The target is a YlbF family regulator from Gemmatimonadota.

Target sequence: MIEEKAQELGRLIGQSPEYQTLRRAEKTLQEDAETRGRLEKIDQLAHLIEEQVAARKVPEEATVLAYESAVRDLEVSPQGQAYVVARANYEKLMARVNQEMTAGIDRGSTSSIITLA

Starting antibody Fv, with HC the heavy and LC the light variable domain, each numbered sequentially: VH: DVQLQESGPSLVKPSQTLSLTCSVTGDSISNDYWSWIRKFPGNRLEYMGYVVYNGYTYYNPSLKSRISITRDTSKNQYYLDLNSVTTEDTATYYCANRSLEYWGQGTLVTVSA VL: DIVLTQSPATLSVTPGNSVSLSCRASQSVRFELHWYQQKSHESPRLLIKYIEILLSGIPSRFRGRGRGTRFRLSINSVETEDFGMYFCQQSNSLPKTFGGGTKLEIK

Folding the sequences together gives this model.
Amino acid sequence: MIEEKAQELGRLIGQSPEYQTLRRAEKTLQEDAETRGRLEKIDQLAHLIEEQVAARKVPEEATVLAYESAVRDLEVSPQGQAYVVARANYEKLMARVNQEMTAGIDRGSTSSIITLA
Amino acid sequence: DVQLQESGPSLVKPSQTLSLTCSVTGDSISNDYWSWIRKFPGNRLEYMGYVVYNGYTYYNPSLKSRISITRDTSKNQYYLDLNSVTTEDTATYYCANRSLEYWGQGTLVTVSA
Amino acid sequence: DIVLTQSPATLSVTPGNSVSLSCRASQSVRFELHWYQQKSHESPRLLIKYIEILLSGIPSRFRGRGRGTRFRLSINSVETEDFGMYFCQQSNSLPKTFGGGTKLEIK
């Protein structure tokens, strides 16, 4: 069944080195109060920008500059670097998973059409 | 006003190391991170990586084993080393700041025997 | 890597007419989508950051819109100085990636 295969895939992703490393990097960021504060600020500023764009407003320059500064401050820290790399690796895994799922969908669709051979 | 300028050889032989310098004026590199980007024939742009002022780096996984980006804050310069080049590394190389707002003029590097 | 797909590859226009350029991302880039112009023998020039914010000195005939995975750059009443290559670029995920470009040329 499709649901069972989806859960099986989810379990394998959860066991992957990419996911486990990302979880450890996230835990390390949360355990440091200063770094946790930077993440919260980034989140808050990102939501403000997203709301302004969704409302078809130009985001305030001050808000964008604050977001850029907060992201830079996280990325230059040792914990932030570990997180950035771990996130990039996990995103690459998920892109490969999505690519394989799309290929599988295409093969399934083509196979049901091609019945004469 | 921030200005970046690439310098280095325009011709490199296969298997050698491509080495470029980016000189930054109008701002200090000691407060940000700094990027290298290349543009292949046919208009494909590739982000290569960055160096943070404190020495931390990110490298595009496509280049990870061959790329090194370093900096010298006292000279306000940062550097690209790309090892074991092939003709597929022929491109225009740009340096740029974190937001990719300020770019150097670009330098064409041809890899040819 | 997030793939940015730009269409059309080439767009021919008579000056004075308006155009719209498309950029589609293989996955969400939220608001982290930027637009560049590159003329022959020049470096890329940042026109618009974060979907809609025009850089200082960029004419108001340029406008960006979109969200998530679908973005457009509009040029109202194209001028002769606008011809060249246009790239979208995302900064949501590493590595940062660029679209393949749209060439805007005179009809």
């Amino acid at each position: 069944m499709i649901e069972e295969k989806a859960q099986e895939l989810g379990r394998l992703i959860g066991q992957s080195p990419e996911y486990q490393t990302l979880r450890r990097a996230e835990k390390t960021l949360q355990e440091d109060a200063e770094t946790r504060g930077r993440l919260e600020k980034i989140d808050q500023l990102a939501h403000l920008i997203e709301e302004q764009v969704a409302a078809r407003k130009v985001p305030e320059e001050a808000t964008v500059l604050a977001y850029e500064s907060a992201v830079r401050d996280l990325e230059v820290s040792p914990q932030g670097q570990a997180y950035v790399v771990a996130r990039a690796n996990y995103e690459k895994l998920m892109a490969r998973v999505n690519q394989e799922m799309t290929a599988g969908i295409d093969r399934g669709s083509t196979s049901s059409i091609i019945t004469l051979a | 006003d921030v200005q970046l300028q690439e310098s280095g050889p325009s011709l490199v032989k296969p298997s050698q190391t491509l080495s470029l310098t980016c000189s930054v004026t109008g701002d200090s590199i000691s407060n940000d991170y700094w990027s290298w980007i290349r543009k292949f024939p046919g208009n494909r742009l590739e982000y290569m990586g960055y160096v943070v002022y404190n020495g931390y780096t990110y490298y595009n996984p496509s280049l990870k084993s061959r790329i090194s980006i370093t900096r010298d804050t006292s000279k306000n310069q940062y550097y690209l080393d790309l090892n074991s080049v092939t003709t597929e590394d022929t491109a225009t190389y740009y340096c740029a700041n974190r937001s990719l707002e300020y770019w150097g003029q670009g330098t064409l590097v041809t890899v040819s025997a | 890597d997030i793939v940015l797909t730009q269409s059309p590859a080439t767009l021919s226009v008579t000056p004075g007419n308006s155009v719209s350029l498309s950029c589609r991302a293989s996955q969400s880039v939220r608001f982290e989508l930027h637009w560049y112009q590159q003329k022959s023998h020049e470096s890329p020039r940042l026109l618009i950051k974060y979907i809609e914010i025009l850089l200082s000195g960029i004419p108001s005939r340029f406008r960006g819109r979109g969200r998530g995975t679908r973005f457009r750059l509009s040029i109202n009443s194209v001028e002769t100085e606008d011809f060249g290559m246009y790239f979208c670029q995302q900064s949501n995920s590493l590595p940062k990636t660029f679209g393949g470009g749209t060439k805007l040329e005179i009809k």

Every structure and every binding outcome given here was computed; none was measured in an experiment.

The first mutant carried HC Y50->L and HC Y53->F, both in CDR-H2. In the starting design, Y50 hydrogen-bonded to target Q81 and Y53 packed against target V76. HC Y50->L with Y53->F, binder against the target: a predicted regression from the baseline, which stayed as it was. L50 had no lasting contact with the target, and F53 only grazed V76. HC Y33 also traded its hydrogen bond to target E75 for packing on V76. A likely factor was that leucine's side chain cannot hydrogen-bond to Q81 as tyrosine's did.

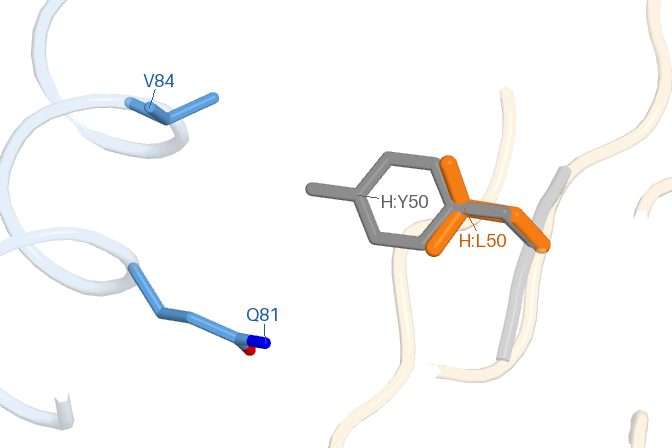
Close-up of HC Y50->L, with the old side chain in gray, the new one in orange and target residues Q81 and V84 in blue. Only one of the repeated predictions is pictured each time, with dashes for its possible hydrogen bonds; the text counts only contacts that most of the models share.

The next mutant combined HC Y50->M, LC Y50->H (CDR-L2) and LC N92->L (CDR-L3). HC Y50 again started with its bond to target Q81. LC Y50 packed on target V64 and E68 and hydrogen-bonded to E68, while the backbone of LC N92 hydrogen-bonded to target R87. Predicted affinity after these three mutations stood far below that of the baseline, which was kept. None of the new residues could be placed reliably in the model, so their contacts can't explain the size of the drop. Both tyrosines did lose an aromatic, hydrogen-bonding side chain, which may have mattered.

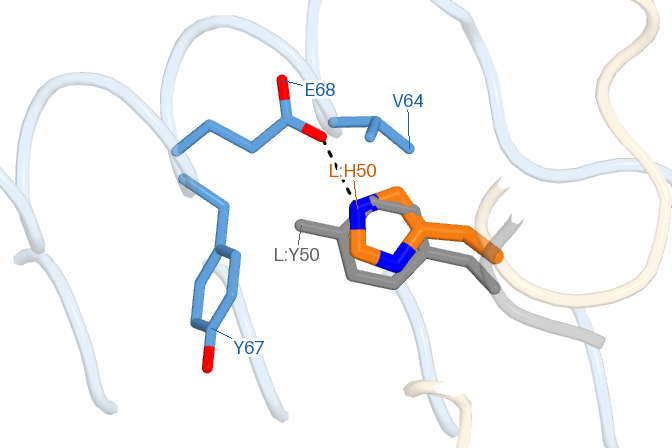
Close-up of LC Y50->H, with target residues V64, Y67 and E68.

Three light-chain mutations followed: R30->S in CDR-L1, and E52->R and I53->L in CDR-L2. R30 formed a salt bridge with target E50 and a hydrogen bond to target Y67. E52 sat lightly against target V53, K57 and V58, and I53 packed on target P59 and V64. This variant was predicted to be a stronger binder than the baseline, and it became the new baseline. S30 kept only slight contact with E50, but R52 packed on R56, K57 and V58, and L53 reached V58, E61 and V64. Charge doesn't favor an arginine beside R56 and K57, so the broader packing is the likelier reason, though the three mutations were not separated.

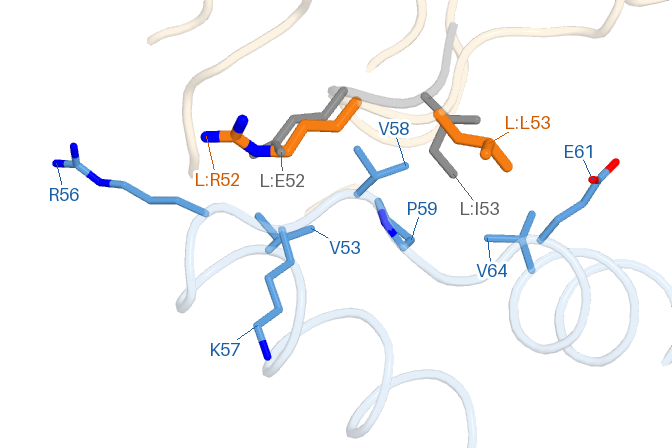
Close-up of LC I53->L and E52->R, with target residues V53, R56, K57, V58, P59, E61 and V64.

HC N54->S, HC Y56->N and LC E32->Q were tried together. N54 lightly touched target V76, Y56 packed on target P78 and Q81, and E32 hydrogen-bonded to target Y67. With this variant, binding was expected to stay about level with the baseline, which was not replaced. S54 touched V76 as lightly as before, and N56 had only slight contact with P78 and Q81. Q32 kept the bond to Y67 and packed on it too, as a polar side chain of similar size plausibly could. Elsewhere, HC D32 gained packing on target R72, while HC Y50 lost its bond to Q81 and LC L53 its packing on E61.

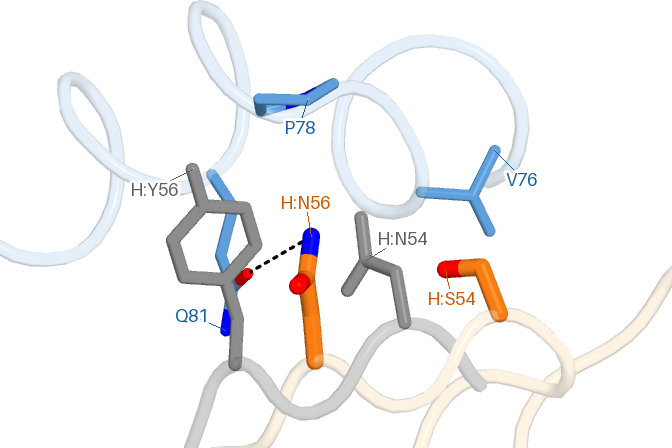
Close-up of HC Y56->N and N54->S, with target residues V76, P78 and Q81.

HC V52->Q and HC R98->Y came next. V52, in CDR-H2, packed on target V76. R98, in CDR-H3, packed on target R72 and hydrogen-bonded to the backbone of target E68. The consequence of the pair for complex formation was a large predicted loss, and the baseline stayed. Q52 hydrogen-bonded to the backbone of target E75, and Y98 to E75 itself. HC Y33 exchanged its bond to E75 for bonds to the backbone of E75 and V76. The new polar contacts evidently didn't compensate in the prediction; one likely cost was the lost hydrophobic contact between V52 and V76.

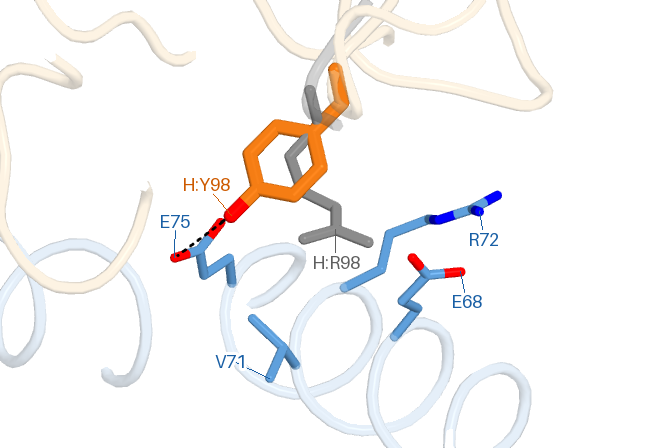
Close-up of HC R98->Y, with target residues E68, V71, R72 and E75.

The next mutant paired HC Y33->I in CDR-H1 with a second try of HC Y56->N. Y33 hydrogen-bonded to and packed on target E75, and Y56 packed on target P78 and Q81. Bearing these substitutions, the binder was predicted to bind the target more strongly, and it became the new baseline. I33 packed on R72 and E75, and N56 now hydrogen-bonded to Q81, which its polar amide allows. HC Y58 gained packing on target V85, while HC P61 lost contact with K92 and LC L94 with A88. The earlier group containing Y56->N had come out level, so Y33->I may have helped, but neither mutation was tested alone.

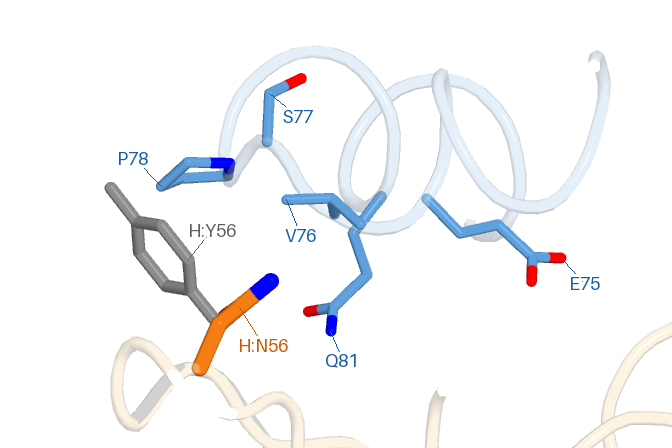
Close-up of HC Y56->N, with the old binder laid onto the new pose and target residues E75, V76, S77, P78 and Q81.

HC T57->H and LC S93->T were then combined. T57 hydrogen-bonded to target Q81 through its backbone, and S93 made light contact with target A88, E91 and K92. HC T57->H with LC S93->T, binder against the target: predicted to show about no change, so the baseline stood. H57 kept the backbone bond to Q81, which doesn't directly depend on the side chain. T93 touched only E91, and LC L94 lost its packing on target V84.

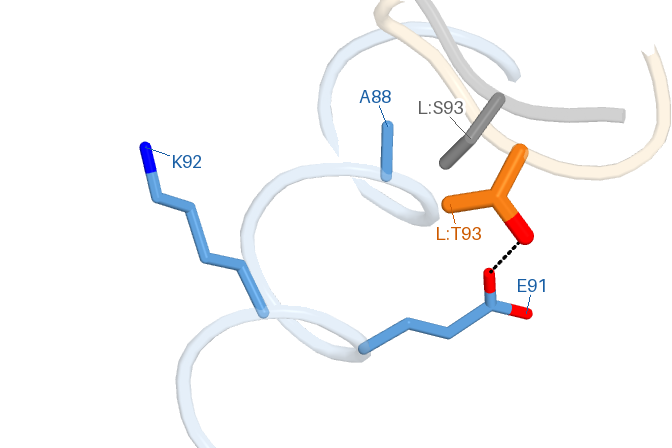
Close-up of LC S93->T, with target residues A88, E91 and K92.

Another mutant held HC N31->W, LC F31->V and LC L94->Y. HC N31 lightly touched target R72. LC F31 packed on target A46, I49, E50 and Y67, and L94 packed on target V84 and hydrogen-bonded to K92 through its backbone. Predicted affinity after the three mutations stood below that of the baseline, which was kept. W31 gained nothing on R72. V31 packed on I49, E50 and V53 but no longer on A46 or Y67, and Y94 hydrogen-bonded to E75 and packed on E75 and V84 without the backbone bond to K92. LC D1 also lost a salt bridge with K92. Valine's smaller side chain may have cost coverage at LC 31, though the loss can't be pinned on it.

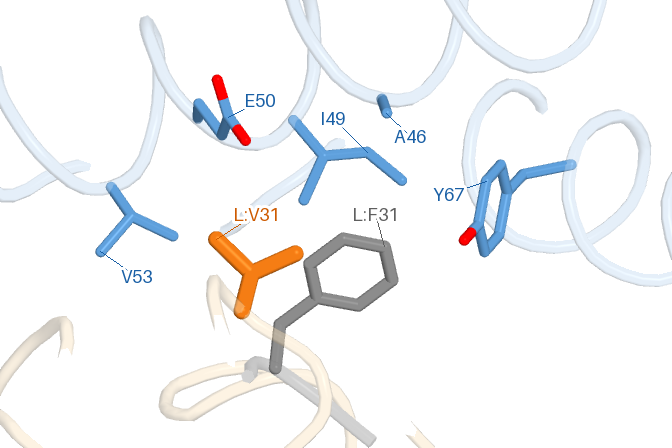
Close-up of LC F31->V, with target residues A46, I49, E50, V53 and Y67.

LC L94->Y returned, this time with HC R98->F. R98 packed on target R72 and formed a salt bridge with target E75. L94 again packed on V84, with its backbone bonded to K92. This variant was predicted to be a stronger binder than the baseline and replaced it. F98 packed on V71, R72 and E75. Y94 hydrogen-bonded to E75, packed on E75, V84, V85 and A88, and kept the backbone bond to K92. HC Y50 also gained a hydrogen bond to and packing on E75, and the backbone of LC S26 a bond to Q99, although the D1 salt bridge was lost. The two aromatic side chains probably helped by covering more of the target, but their shares can't be split.

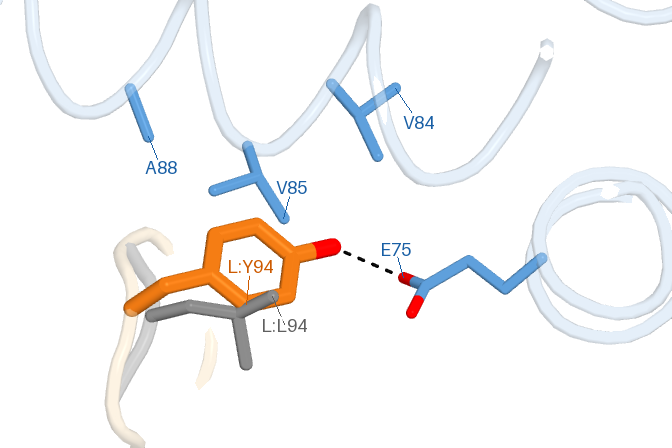
Close-up of LC L94->Y, with target residues E75, V84, V85 and A88.

Three mutations then restored starting residues: HC I33->Y, LC R52->E and LC Y94->L. I33 packed on target R72 and E75, R52 packed on R56 and V58, and Y94 had the broad contacts just described. With this variant, binding was expected to decrease greatly relative to the baseline, which stayed in place. Y33 packed on R72 and V76, E52 only brushed K57, and L94 kept packing on E75 alone. HC Y50 lost its bond to E75, N54 its bond to the backbone of V76, and N56 its bond to the backbone of E75. The smaller leucine, unable to hydrogen-bond through its side chain, plausibly accounted for part of the loss.

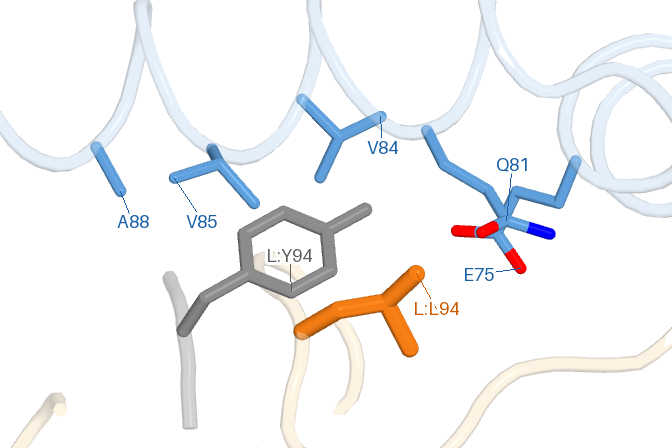
Close-up of LC Y94->L, with target residues E75, Q81, V84, V85 and A88.

LC K49->L, in the framework, was paired with LC I51->R in CDR-L2. K49 formed a salt bridge with target E68, and I51 packed on target V53. The consequence for complex formation was a large predicted loss, and the baseline was unchanged. L49 merely touched V64, and R51 had only slight contact with V53. HC Y50 lost packing on E75, HC Y53 on V76, and LC S26 its backbone bond to Q99. An uncharged leucine cannot form the salt bridge to E68, which likely contributed.

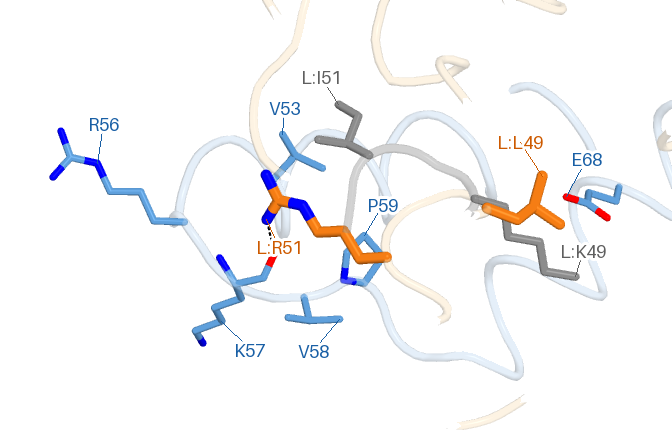
Close-up of LC I51->R and K49->L, with the old binder laid onto the new pose and target residues V53, R56, K57, V58, P59 and E68.

HC D32->H and HC V52->F were tested together. D32 lightly touched target R72, and V52 packed on target V76. Bearing both substitutions, the binder was predicted to bind the target far less strongly, so the baseline was retained. H32 found no stable contact, and F52 packed on E75 and Q81 instead of V76. HC I33 lost packing on E75, and HC Y50 lost both its bond to and its packing on E75. Phenylalanine may simply have been too large for the place valine held.

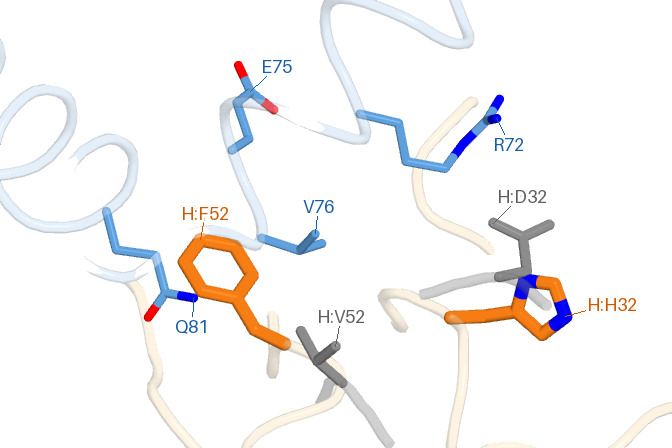
Close-up of HC V52->F and D32->H, with target residues R72, E75, V76 and Q81.

HC N54->D and LC E32->F followed. N54 hydrogen-bonded to the backbone of target V76, and E32 hydrogen-bonded to and packed on target Y67. HC N54->D with LC E32->F, binder against the target: a large predicted regression, with the baseline kept. Neither new residue held a lasting contact. HC Y50 lost packing on E75, Y53 on V76, and N56 its bond to the backbone of E75. Phenylalanine's side chain cannot replace the hydrogen bond to Y67, a probable part of the cost.

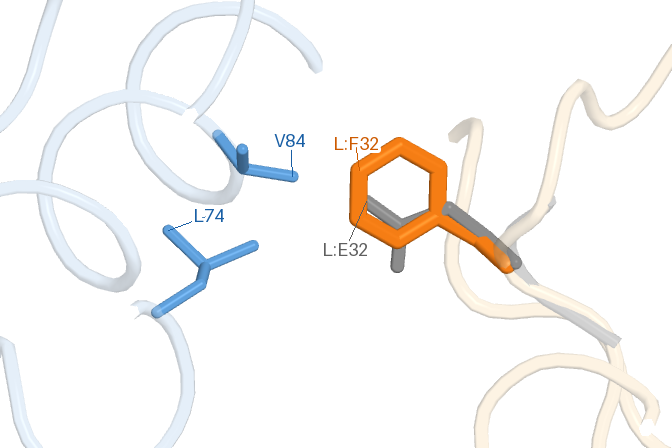
Close-up of LC E32->F, with the old binder laid onto the new pose and target residues L74 and V84.

HC N31->S and HC T57->S made a milder pair. N31 lightly touched target R72, and the backbone of T57 bonded to target Q81. Predicted affinity stood about level with that of the baseline, which was not replaced. S31 touched R72 just as lightly, S57 kept the backbone bond, and LC K49 gained packing on E68. Little changed at either position, in keeping with the outcome.

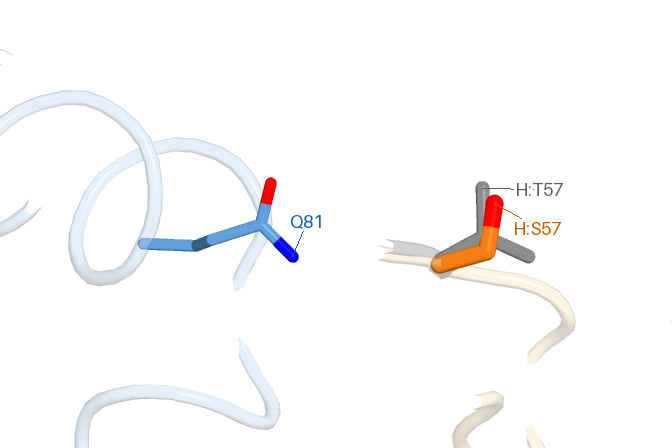
Close-up of HC T57->S, with target residue Q81.

HC I33->Y and HC N56->Y restored two starting tyrosines. I33 packed on target R72 and E75. N56 hydrogen-bonded to Q81 and to the backbone of E75 and V76, and packed on P78. This variant was predicted to be a much weaker binder than the baseline, which remained in place. Y33 hydrogen-bonded to the backbone of R72 and packed on R72 and V76, while Y56 packed on S77, P78 and Q81. LC D1 regained its salt bridge with K92 and S93 bonded to E91, but HC Y50 and F98 lost packing on E75, and V52 on V76. The hydrogen bonds lost with N56 probably mattered, though I33->Y changed alongside it.

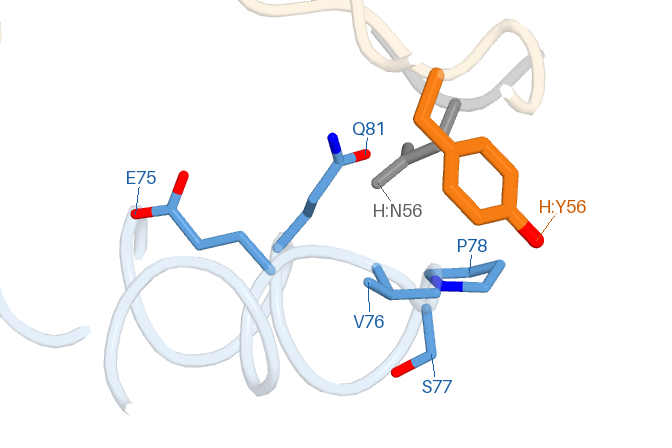
Close-up of HC N56->Y, with target residues E75, V76, S77, P78 and Q81.

The overall best was therefore the mutant that brought in HC R98->F and LC L94->Y, on top of HC Y33->I and Y56->N and LC R30->S, E52->R and I53->L. It was predicted to bind far better than the starting design.

Final sequence: VH: DVQLQESGPSLVKPSQTLSLTCSVTGDSISNDIWSWIRKFPGNRLEYMGYVVYNGNTYYNPSLKSRISITRDTSKNQYYLDLNSVTTEDTATYYCANFSLEYWGQGTLVTVSA VL: DIVLTQSPATLSVTPGNSVSLSCRASQSVSFELHWYQQKSHESPRLLIKYIRLLLSGIPSRFRGRGRGTRFRLSINSVETEDFGMYFCQQSNSYPKTFGGGTKLEIK

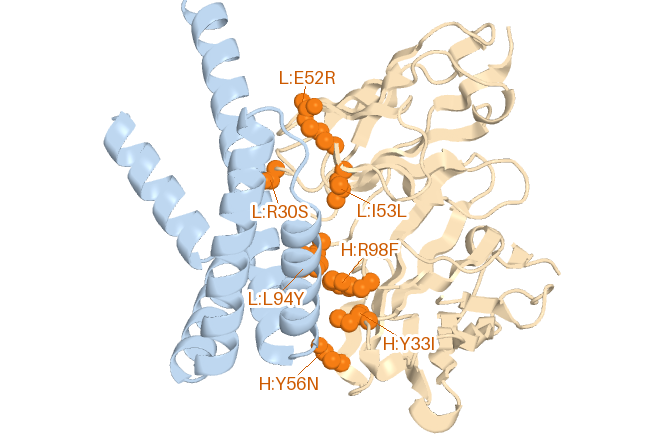
The whole final complex, with the target pale blue, the binder pale orange and the side chains that differ from the start as orange spheres.

For this target, the predictions favor a heavy chain centered on target R72, E75, V76 and Q81. They favor tyrosine at HC 50, which can both pack and hydrogen-bond, and a compact hydrophobic residue at HC 52, where both glutamine and phenylalanine appeared in much weaker mutants. Isoleucine at HC 33, asparagine at HC 56 and phenylalanine at HC 98 came with the gains, and restoring tyrosine at 33 came with large losses, but always in company. Asparagine suits HC 54; serine there was tolerated within a level group, while aspartate appeared in a large loss. HC 57 looks permissive, since its contact runs through the backbone.

On the light chain, the predictions favor phenylalanine at 31, a polar glutamate or glutamine at 32 facing target Y67, lysine at 49 facing E68, and tyrosine at 50. Isoleucine at 51, arginine at 52 and leucine at 53 supply packing around V53, V58 and V64. Tyrosine at 94 reaches E75 and the V84, V85 and A88 patch; it also appeared in one weaker mutant, so its benefit may depend on its neighbors. The changes to avoid are those that strip hydrogen bonds from the tyrosines at 50 in either chain, remove the positive charge at LC 49, or put a bulky or polar side chain at HC 52. Most of these mutations were tested only in combination, so each preference is a lead rather than a settled rule.